Researcher: The target is a CheW-like domain-containing protein from Massilia: MRSFDNADPNLTYSAMFAPMRFLRVQALGAELAFDAASLCDLLDLADTHAPVRFGRGLVMFYESRIIPLVDYRSPPSRGTALTGAQLVIAQVQRRRFALVVDCIKEQVSVDYAEICVPERALADWCPAYLVGCIWREGSEVYLIDLERLLGPAIRTYLNPSK

The starting design is a 76-residue minibinder: MLEEEFLKAVENGEFTEELSEKLVEMLQELAKEDPEAYEEFFAVIASVTQDEYDEKMKEAIKDFFRKYKKFKKKKQ

Co-folded model of the target and the binder:
């Protein structure tokens, strides 16, 4: 490795190619991965107080604050009792959310070079929050932009006309 | 007195489960006659940034208590 004193582009590129970190989950009917930089905490709902329904939304208490809760479990579980549910606490655009998922798996490191376009996205499933996929243990894992995923949830609370 | 307890809890970061449950009960009581006030309060929760949480929540609590006192004065 050459010295950084001379602003060597190759040394800069080496530092810039560090792997991206993601958390694998099962949610929305698929294997997903959320960027770890947006995550604050992982919780088991059994270890917290029950979420409270207000209007069309849910809230919970996290670190002495009230935050919105969004249920991203796969059907048929979504909308049913949250007993034993697993939660991901995320912060995007300085706002905190509790995300209910089917299960939390492991953190993975992702090299840019291994990211590909999923075949399902080309055929019939191309949501705005999908940014690519990787392969792990024989299955596609979809990489998710949490800011785009949570946009509809934010809009729902900001328009409470129902 | 109860309003002051909620405002101190927000300011000090000591919003306990007991206070949270009490706030929920009072909001649900008011919502029976003023469902818009209920929804406006939770719109703050969903939209607030963590940097502005204390300020916005204190404002929401003050507005809630103003409406709640008015509601209680109307009761027979």
């Amino acid at each position: 490795m050459r010295s950084f004193d001379n602003a060597d582009p190759n040394l800069t590129y080496s530092a810039m190619f560090a792997p991206m970190r993601f958390l694998r989950v099962q949610a929305l009917g698929a294997e997903l991965a959320f960027d770890a930089a947006s995550l604050c905490d992982l919780l088991d709902l059994a270890d917290t107080h029950a979420p409270v329904r207000f209007g069309r939304g849910l809230v919970m208490f996290y670190e002495s604050r009230i935050i919105p809760l969004v249920d991203y479990r796969s059907p048929p579980s979504r909308g049913t009792a949250l007993t034993g549910a697993q939660l991901v606490i995320a912060q995007v655009q300085r706002r905190r959310f509790a995300l209910v998922v089917d299960c939390i798996k492991e953190q993975v490191s992702v090299d840019y070079a291994e990211i590909c376009v999923p075949e399902r996205a080309l055929a019939d499933w191309c949501p705005a929050y999908l940014v690519g996929c990787i392969w792990r243990e024989g299955s596609e894992v979809y990489l998710i932009d949490l800011e785009r995923l949570l946009g509809p949830a934010i809009r729902t609370y900001l328009n409470p006309s129902k | 007195m109860l309003e002051e307890e909620f405002l101190k809890a927000v300011e000090n970061g000591e919003f306990t489960e007991e206070l949270s449950e009490k706030l929920v009960e009072m909001l649900q009581e008011l919502a029976k006659e003023d469902p818009e006030a209920y929804e406006e309060f939770f719109a703050v929760i969903a939209s607030v940034t963590q940097d502005e949480y204390d300020e916005k929540m204190k404002e929401a609590i003050k507005d809630f208590f103003r409406k709640y006192k008015k509601f209680k004065k109307k009761k027979q």

Where do they meet?

Modeller: The binder's helices lie across target strands bearing Val52, Phe54, Val59, Phe61 and Ile66. Around this hydrophobic patch sit the target's His49, Arg65, Arg94, Arg95 and Tyr157. Every structure and binding effect here is computed, not measured.

Researcher: What does the first trial, M57Q, do?

Modeller: It gives a large predicted loss. Met57, in binder helix 4, only grazes the target's Ile66, yet with glutamine the binder cannot be placed reliably. So slight a contact does not explain the result.

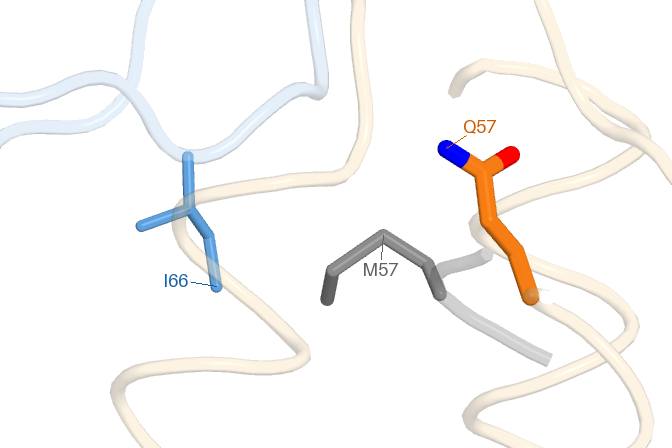
M57Q overlaid on the earlier pose near target Ile66, with the old side chain gray, the new one orange and the target's residues blue. Dashes in these pictures mark polar contacts in a single prediction; the text goes by what most predictions agree on, which may be fewer bonds.

Researcher: And I45K?

Modeller: The predicted loss is large. Ile45, in binder helix 3, rests against the target's Val59, Ile66 and Ile67, and the lysine variant has no dependable placement. Burying a charge among those hydrophobic side chains is probably costly.

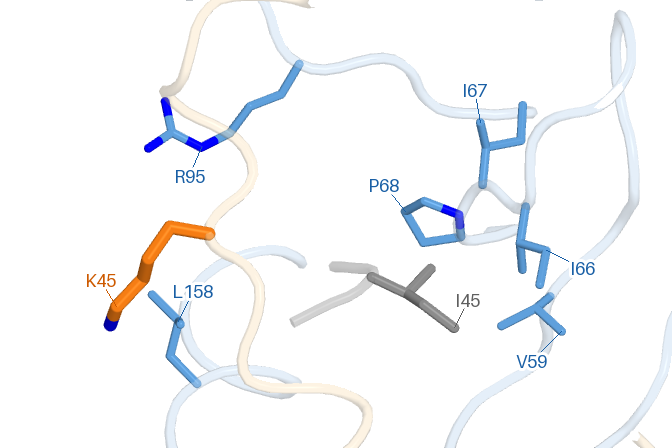
I45K overlaid on the earlier pose, among target Val59, Ile66, Ile67 and Pro68.

Researcher: What about E17D with D51S?

Modeller: Together they bring a large predicted loss. Glu17 in binder helix 2 touches target His49, while Asp51 in helix 4 forms a salt bridge with target Arg94. One swap shortens a side chain and the other removes a charge, but the variant's position is uncertain and neither can be singled out.

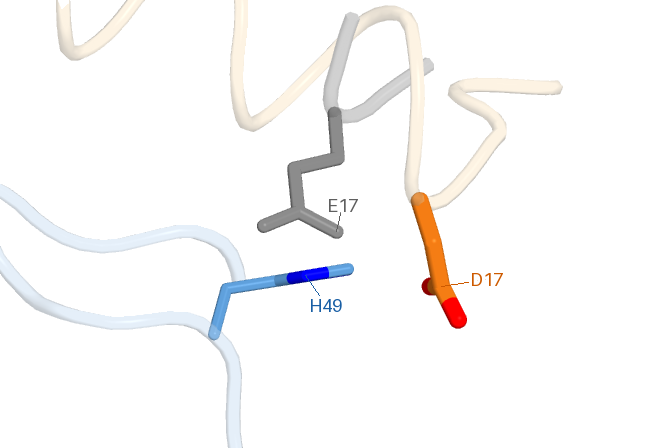
E17D beside target His49.

Researcher: How do F42V and S47T fare?

Modeller: They produce a predicted loss. In binder helix 3, Phe42 meets the target's Phe54 and Val59; valine keeps Phe54 but trades Val59 for Tyr157. The binder's Thr47 retains serine's backbone hydrogen bond to target Arg95 and also reaches Tyr157 and Leu158. Valine may fill the hydrophobic patch less well, though the swaps are not separated.

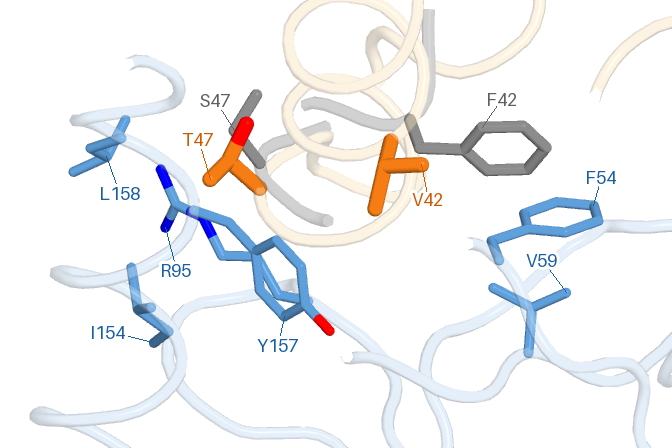
F42V and S47T with target Phe54, Val59, Arg95, Tyr157 and Leu158.

Researcher: What happens with D51E?

Modeller: The prediction is essentially unchanged. Either acid forms the salt bridge with target Arg94, suggesting that the extra length is tolerated. Some contacts shift elsewhere, and the starting design remains the best design so far.

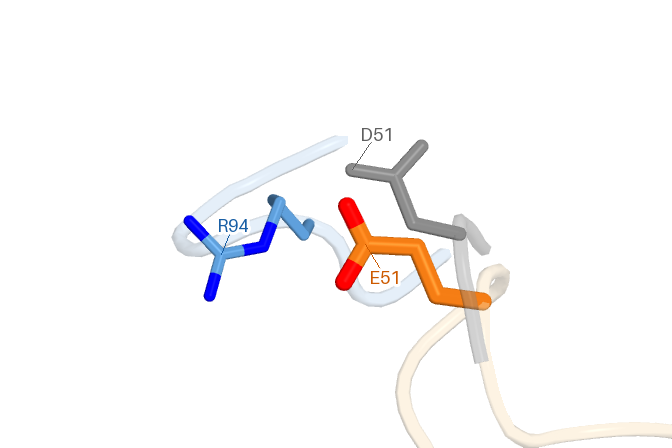
D51E next to target Arg94.

Researcher: And E17K with Q50E?

Modeller: That pair is a predicted loss, with no trustworthy binding arrangement. Gln50, in binder helix 4, hydrogen-bonds to the target's Arg65 and the backbone of Arg94, and lies against Arg96. Glutamate might seem suited to those arginines, but its effect cannot be separated from the charge reversal beside target His49.

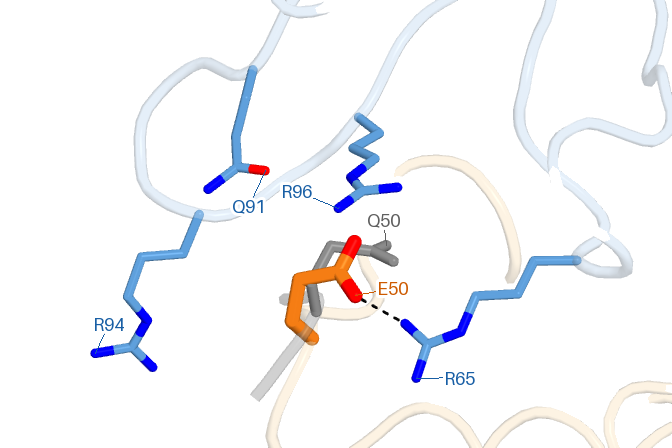
Q50E among target Arg65, Gln91, Arg94 and Arg96.

Researcher: What does Y38Q do?

Modeller: It yields a predicted gain and is carried forward. Tyr38, in binder helix 3, lies against the target's Phe54 and Gly55 and hydrogen-bonds to the backbone of Arg53 and Gly55. Glutamine keeps the packing without those bonds in this model, and binder Glu39 now meets target Arg56. A slimmer, flexible side chain may let the helix settle better against this loop.

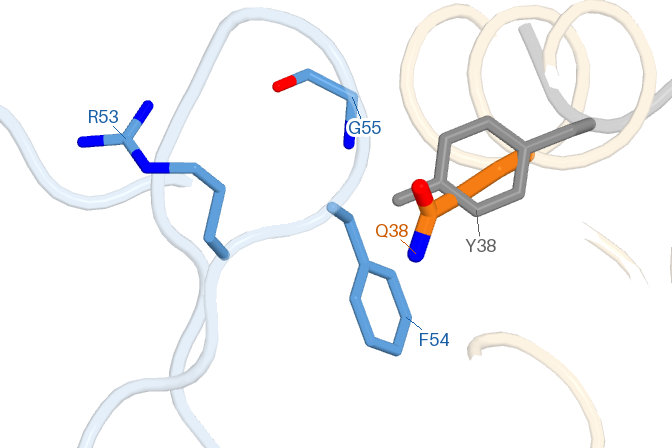
Y38Q beside target Arg53, Phe54 and Gly55.

Researcher: How about G13V with Y53K?

Modeller: A large predicted loss follows, and the docking becomes uncertain. The binder's loop residue Gly13 makes a backbone hydrogen bond to target Ser64. Binder Tyr53, in helix 4, leans on target Arg65 and hydrogen-bonds to the Ile66 backbone. Valine could strain the loop, lysine could repel the arginine, or both.

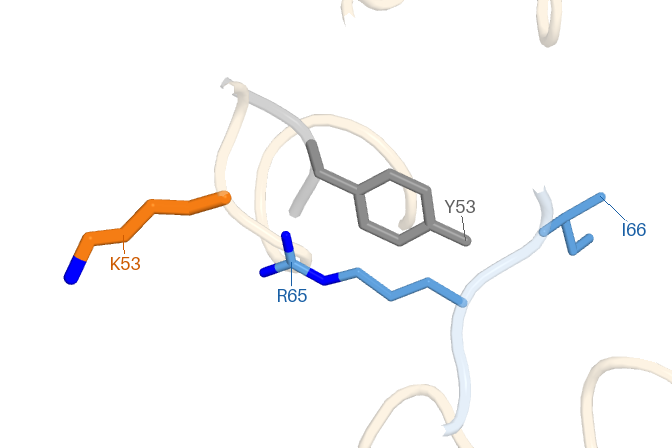
Y53K overlaid on the earlier pose, with target Arg65 and Ile66.

Researcher: And V24A with A43Q?

Modeller: They give a predicted gain, so both join Gln38 in the best design so far. In binder helix 2, Ala24 keeps valine's contact with target Phe54 but drops Val52. In helix 3, Ala43 hardly reaches target Tyr157, whereas glutamine lies against both Tyr157 and Pro160. This trial alone cannot divide the credit.

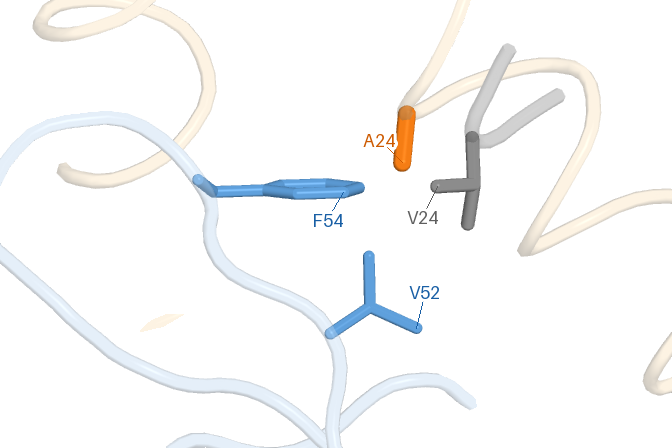
V24A with target Val52 and Phe54.

Researcher: What comes of Q38Y with T49S?

Modeller: The result is a large predicted loss, leaving the binder's placement unresolved. In the best design so far, Gln38 touches the target's Phe54 and Gly55, here also bonding to the Gly55 backbone. Thr49, in a binder loop, sits against target Arg94 and Arg95. Restoring tyrosine undoes an earlier gain, but losing threonine's methyl group may matter too.

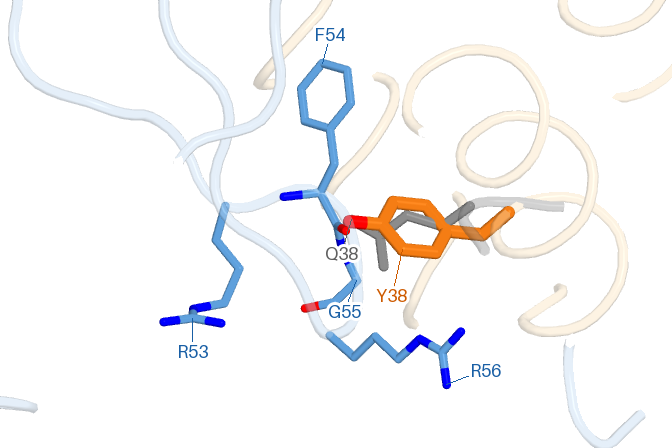
Q38Y overlaid on the earlier pose, near target Arg53, Phe54, Gly55 and Arg56.

Researcher: Suppose T49S comes with A24V instead?

Modeller: That is also a large predicted loss. Binder Val24 regains contact with target Val52 alongside Phe54, while binder Ser49 only brushes target Arg94 and Arg95. Threonine's methyl group may be what maintains the packing there.

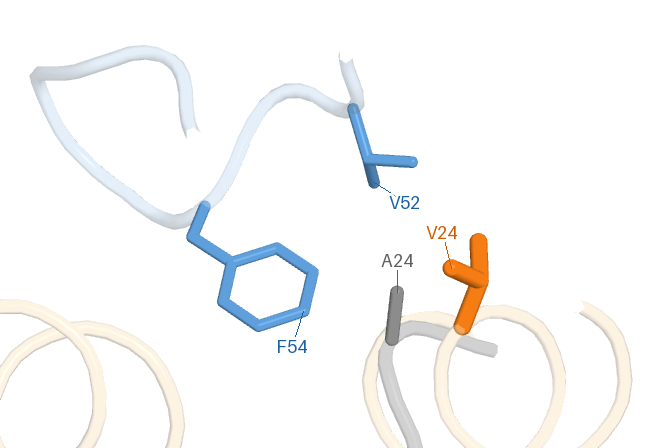
A24V near target Val52 and Phe54.

Researcher: What about E17N and D54N?

Modeller: They leave the prediction about level and are not kept. Binder Asn17 still touches target His49 but lacks the hydrogen bond glutamate makes in the best design so far. In binder helix 4, Asn54 gives up the salt bridge to target Arg65. Those polar links appear dispensable, perhaps because water competes for them.

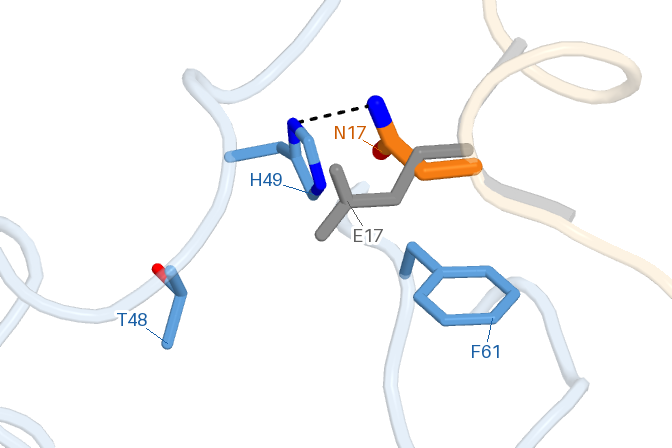
E17N with target Thr48, His49 and Phe61.

Researcher: And A24V alone?

Modeller: By itself it is a predicted loss. Valine touches the target's Val52 as well as Phe54, yet alanine is favored, possibly because a branched side chain crowds this spot or suits the helix less. The loss is larger when T49S accompanies it, which suggests that serine carries its own cost.

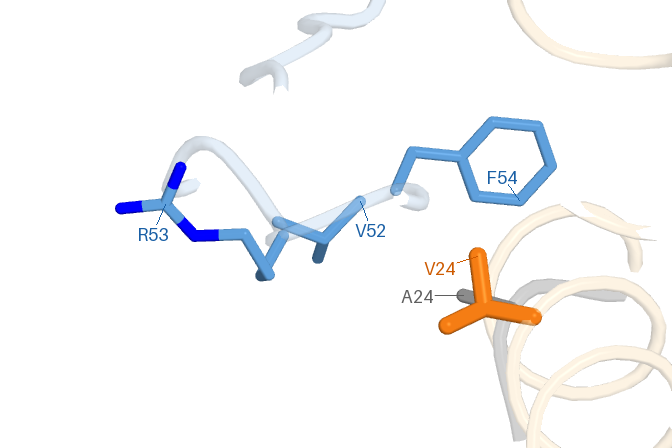
A24V beside target Val52, Arg53 and Phe54.

Researcher: How do A46F and D54E compare?

Modeller: There is no appreciable predicted change, so neither is retained. Ala46, in binder helix 3, contacts the target's Pro68 and Tyr157, and phenylalanine extends to Phe97, Ala153 and Ile154. Binder Glu54 loses the bridge to target Arg65 and finds no lasting partner. The effects may cancel, or both may be small.

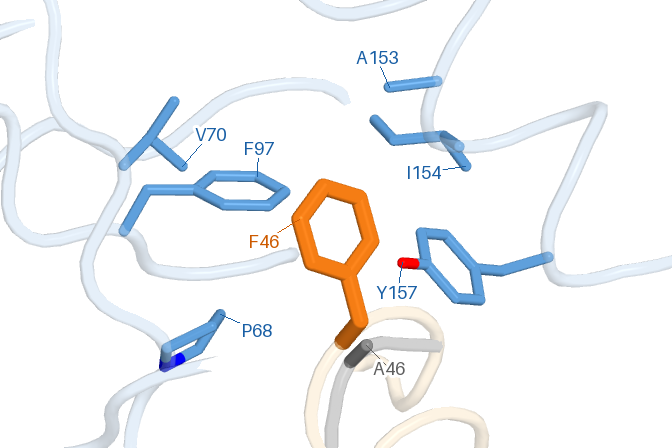
A46F among target Pro68, Phe97, Ala153, Ile154 and Tyr157.

Researcher: What does F42R do?

Modeller: It causes a predicted loss. Arginine keeps contact with the target's Phe54, Gly57 and Tyr157, even hydrogen-bonding to the tyrosine, but loses Val59. Valine at this position also loses Val59, so the patch seems to prefer a large hydrophobic side chain.

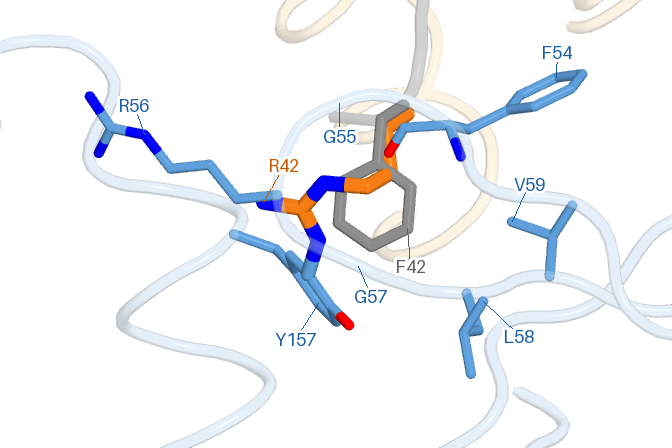
F42R with target Phe54, Gly57, Val59 and Tyr157.

Researcher: And F15I with A46P?

Modeller: The predicted loss is large, and no reliable complex emerges. The binder's loop residue Phe15 covers target Phe61 and Ile66, while binder Ala46 meets target Pro68 and Tyr157. Proline could disrupt helix 3, and isoleucine could fit less well than the ring; either might be responsible.

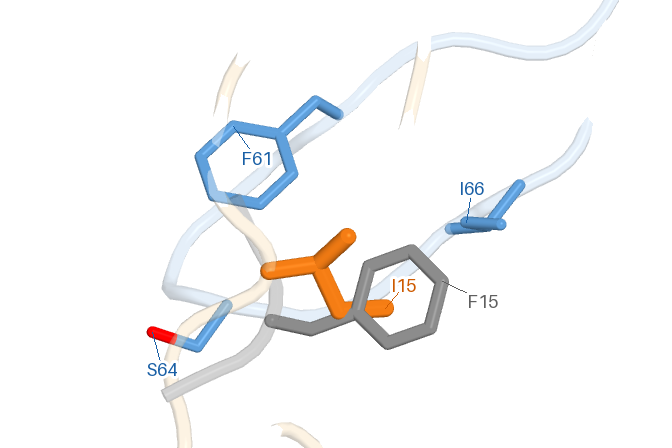
F15I overlaid on the earlier pose, near target Phe61, Ser64 and Ile66.

Researcher: What about S20F with S47T?

Modeller: This pair brings a predicted gain and is kept. Ser20, in binder helix 2, touches target Ile66, whereas phenylalanine also spreads over His49, Val52, Val59, Met60 and Phe61. Binder Thr47 keeps serine's links to target Arg95 and Leu158 and adds Tyr157. Elsewhere, binder Glu39 and Gln43 gain hydrogen bonds to the target backbone, while binder Gly13 and Glu17 lose their bonds to target Ser64 and His49. Covering hydrophobic surface with the ring is a plausible explanation, but neither swap appears alone.

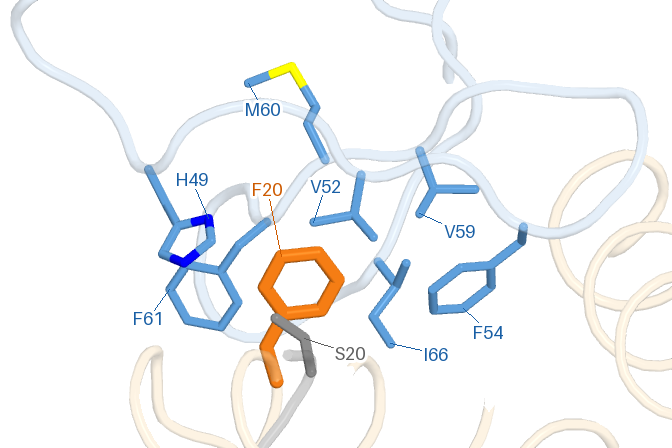
S20F among target His49, Val52, Val59, Met60, Phe61 and Ile66.

Researcher: Which design is best overall?

Modeller: The one carrying S20F, V24A, Y38Q, A43Q and S47T, a large predicted gain over the start, with a confidently modelled interface: MLEEEFLKAVENGEFTEELFEKLAEMLQELAKEDPEAQEEFFQVIATVTQDEYDEKMKEAIKDFFRKYKKFKKKKQ

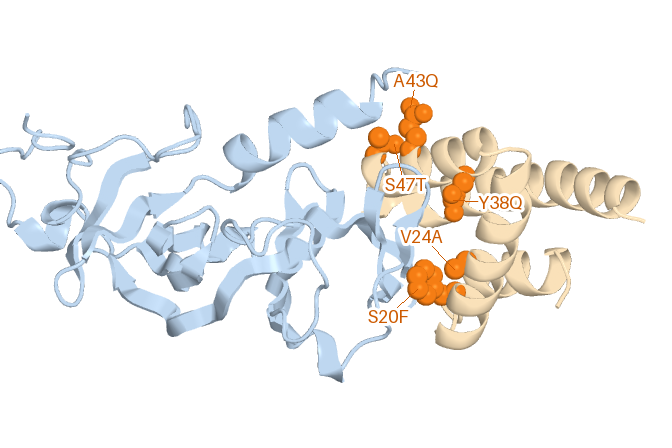
The whole final complex, with the target pale blue, the binder pale orange and side chains that differ from the start as orange spheres.

Researcher: What does this target want from a binder?

Modeller: The predictions favor hydrophobic cover for the target's Phe54, Val59, Phe61 and Ile66, supplied by the binder's Phe15, Phe20, Phe42 and Ile45. Single swaps support Phe42 and Ile45, along with a small alanine at binder position 24, glutamine over tyrosine at 38 and methionine over glutamine at 57. The binder's Gln43 and Thr47 reach target Tyr157, though, like Phe20, they are supported only as members of pairs.

At the arginine-rich edge, the favored binder keeps Thr49, Gln50, Tyr53 and an acid at 51, while its Asp54 salt bridge appears optional. The predictions argue against positive charge at binder positions 42 and 45, valine at 24 and, less directly, serine at 49 or proline in helix 3. Extra contacts alone do not ensure a predicted gain: the side chain must suit the space and chemistry it meets.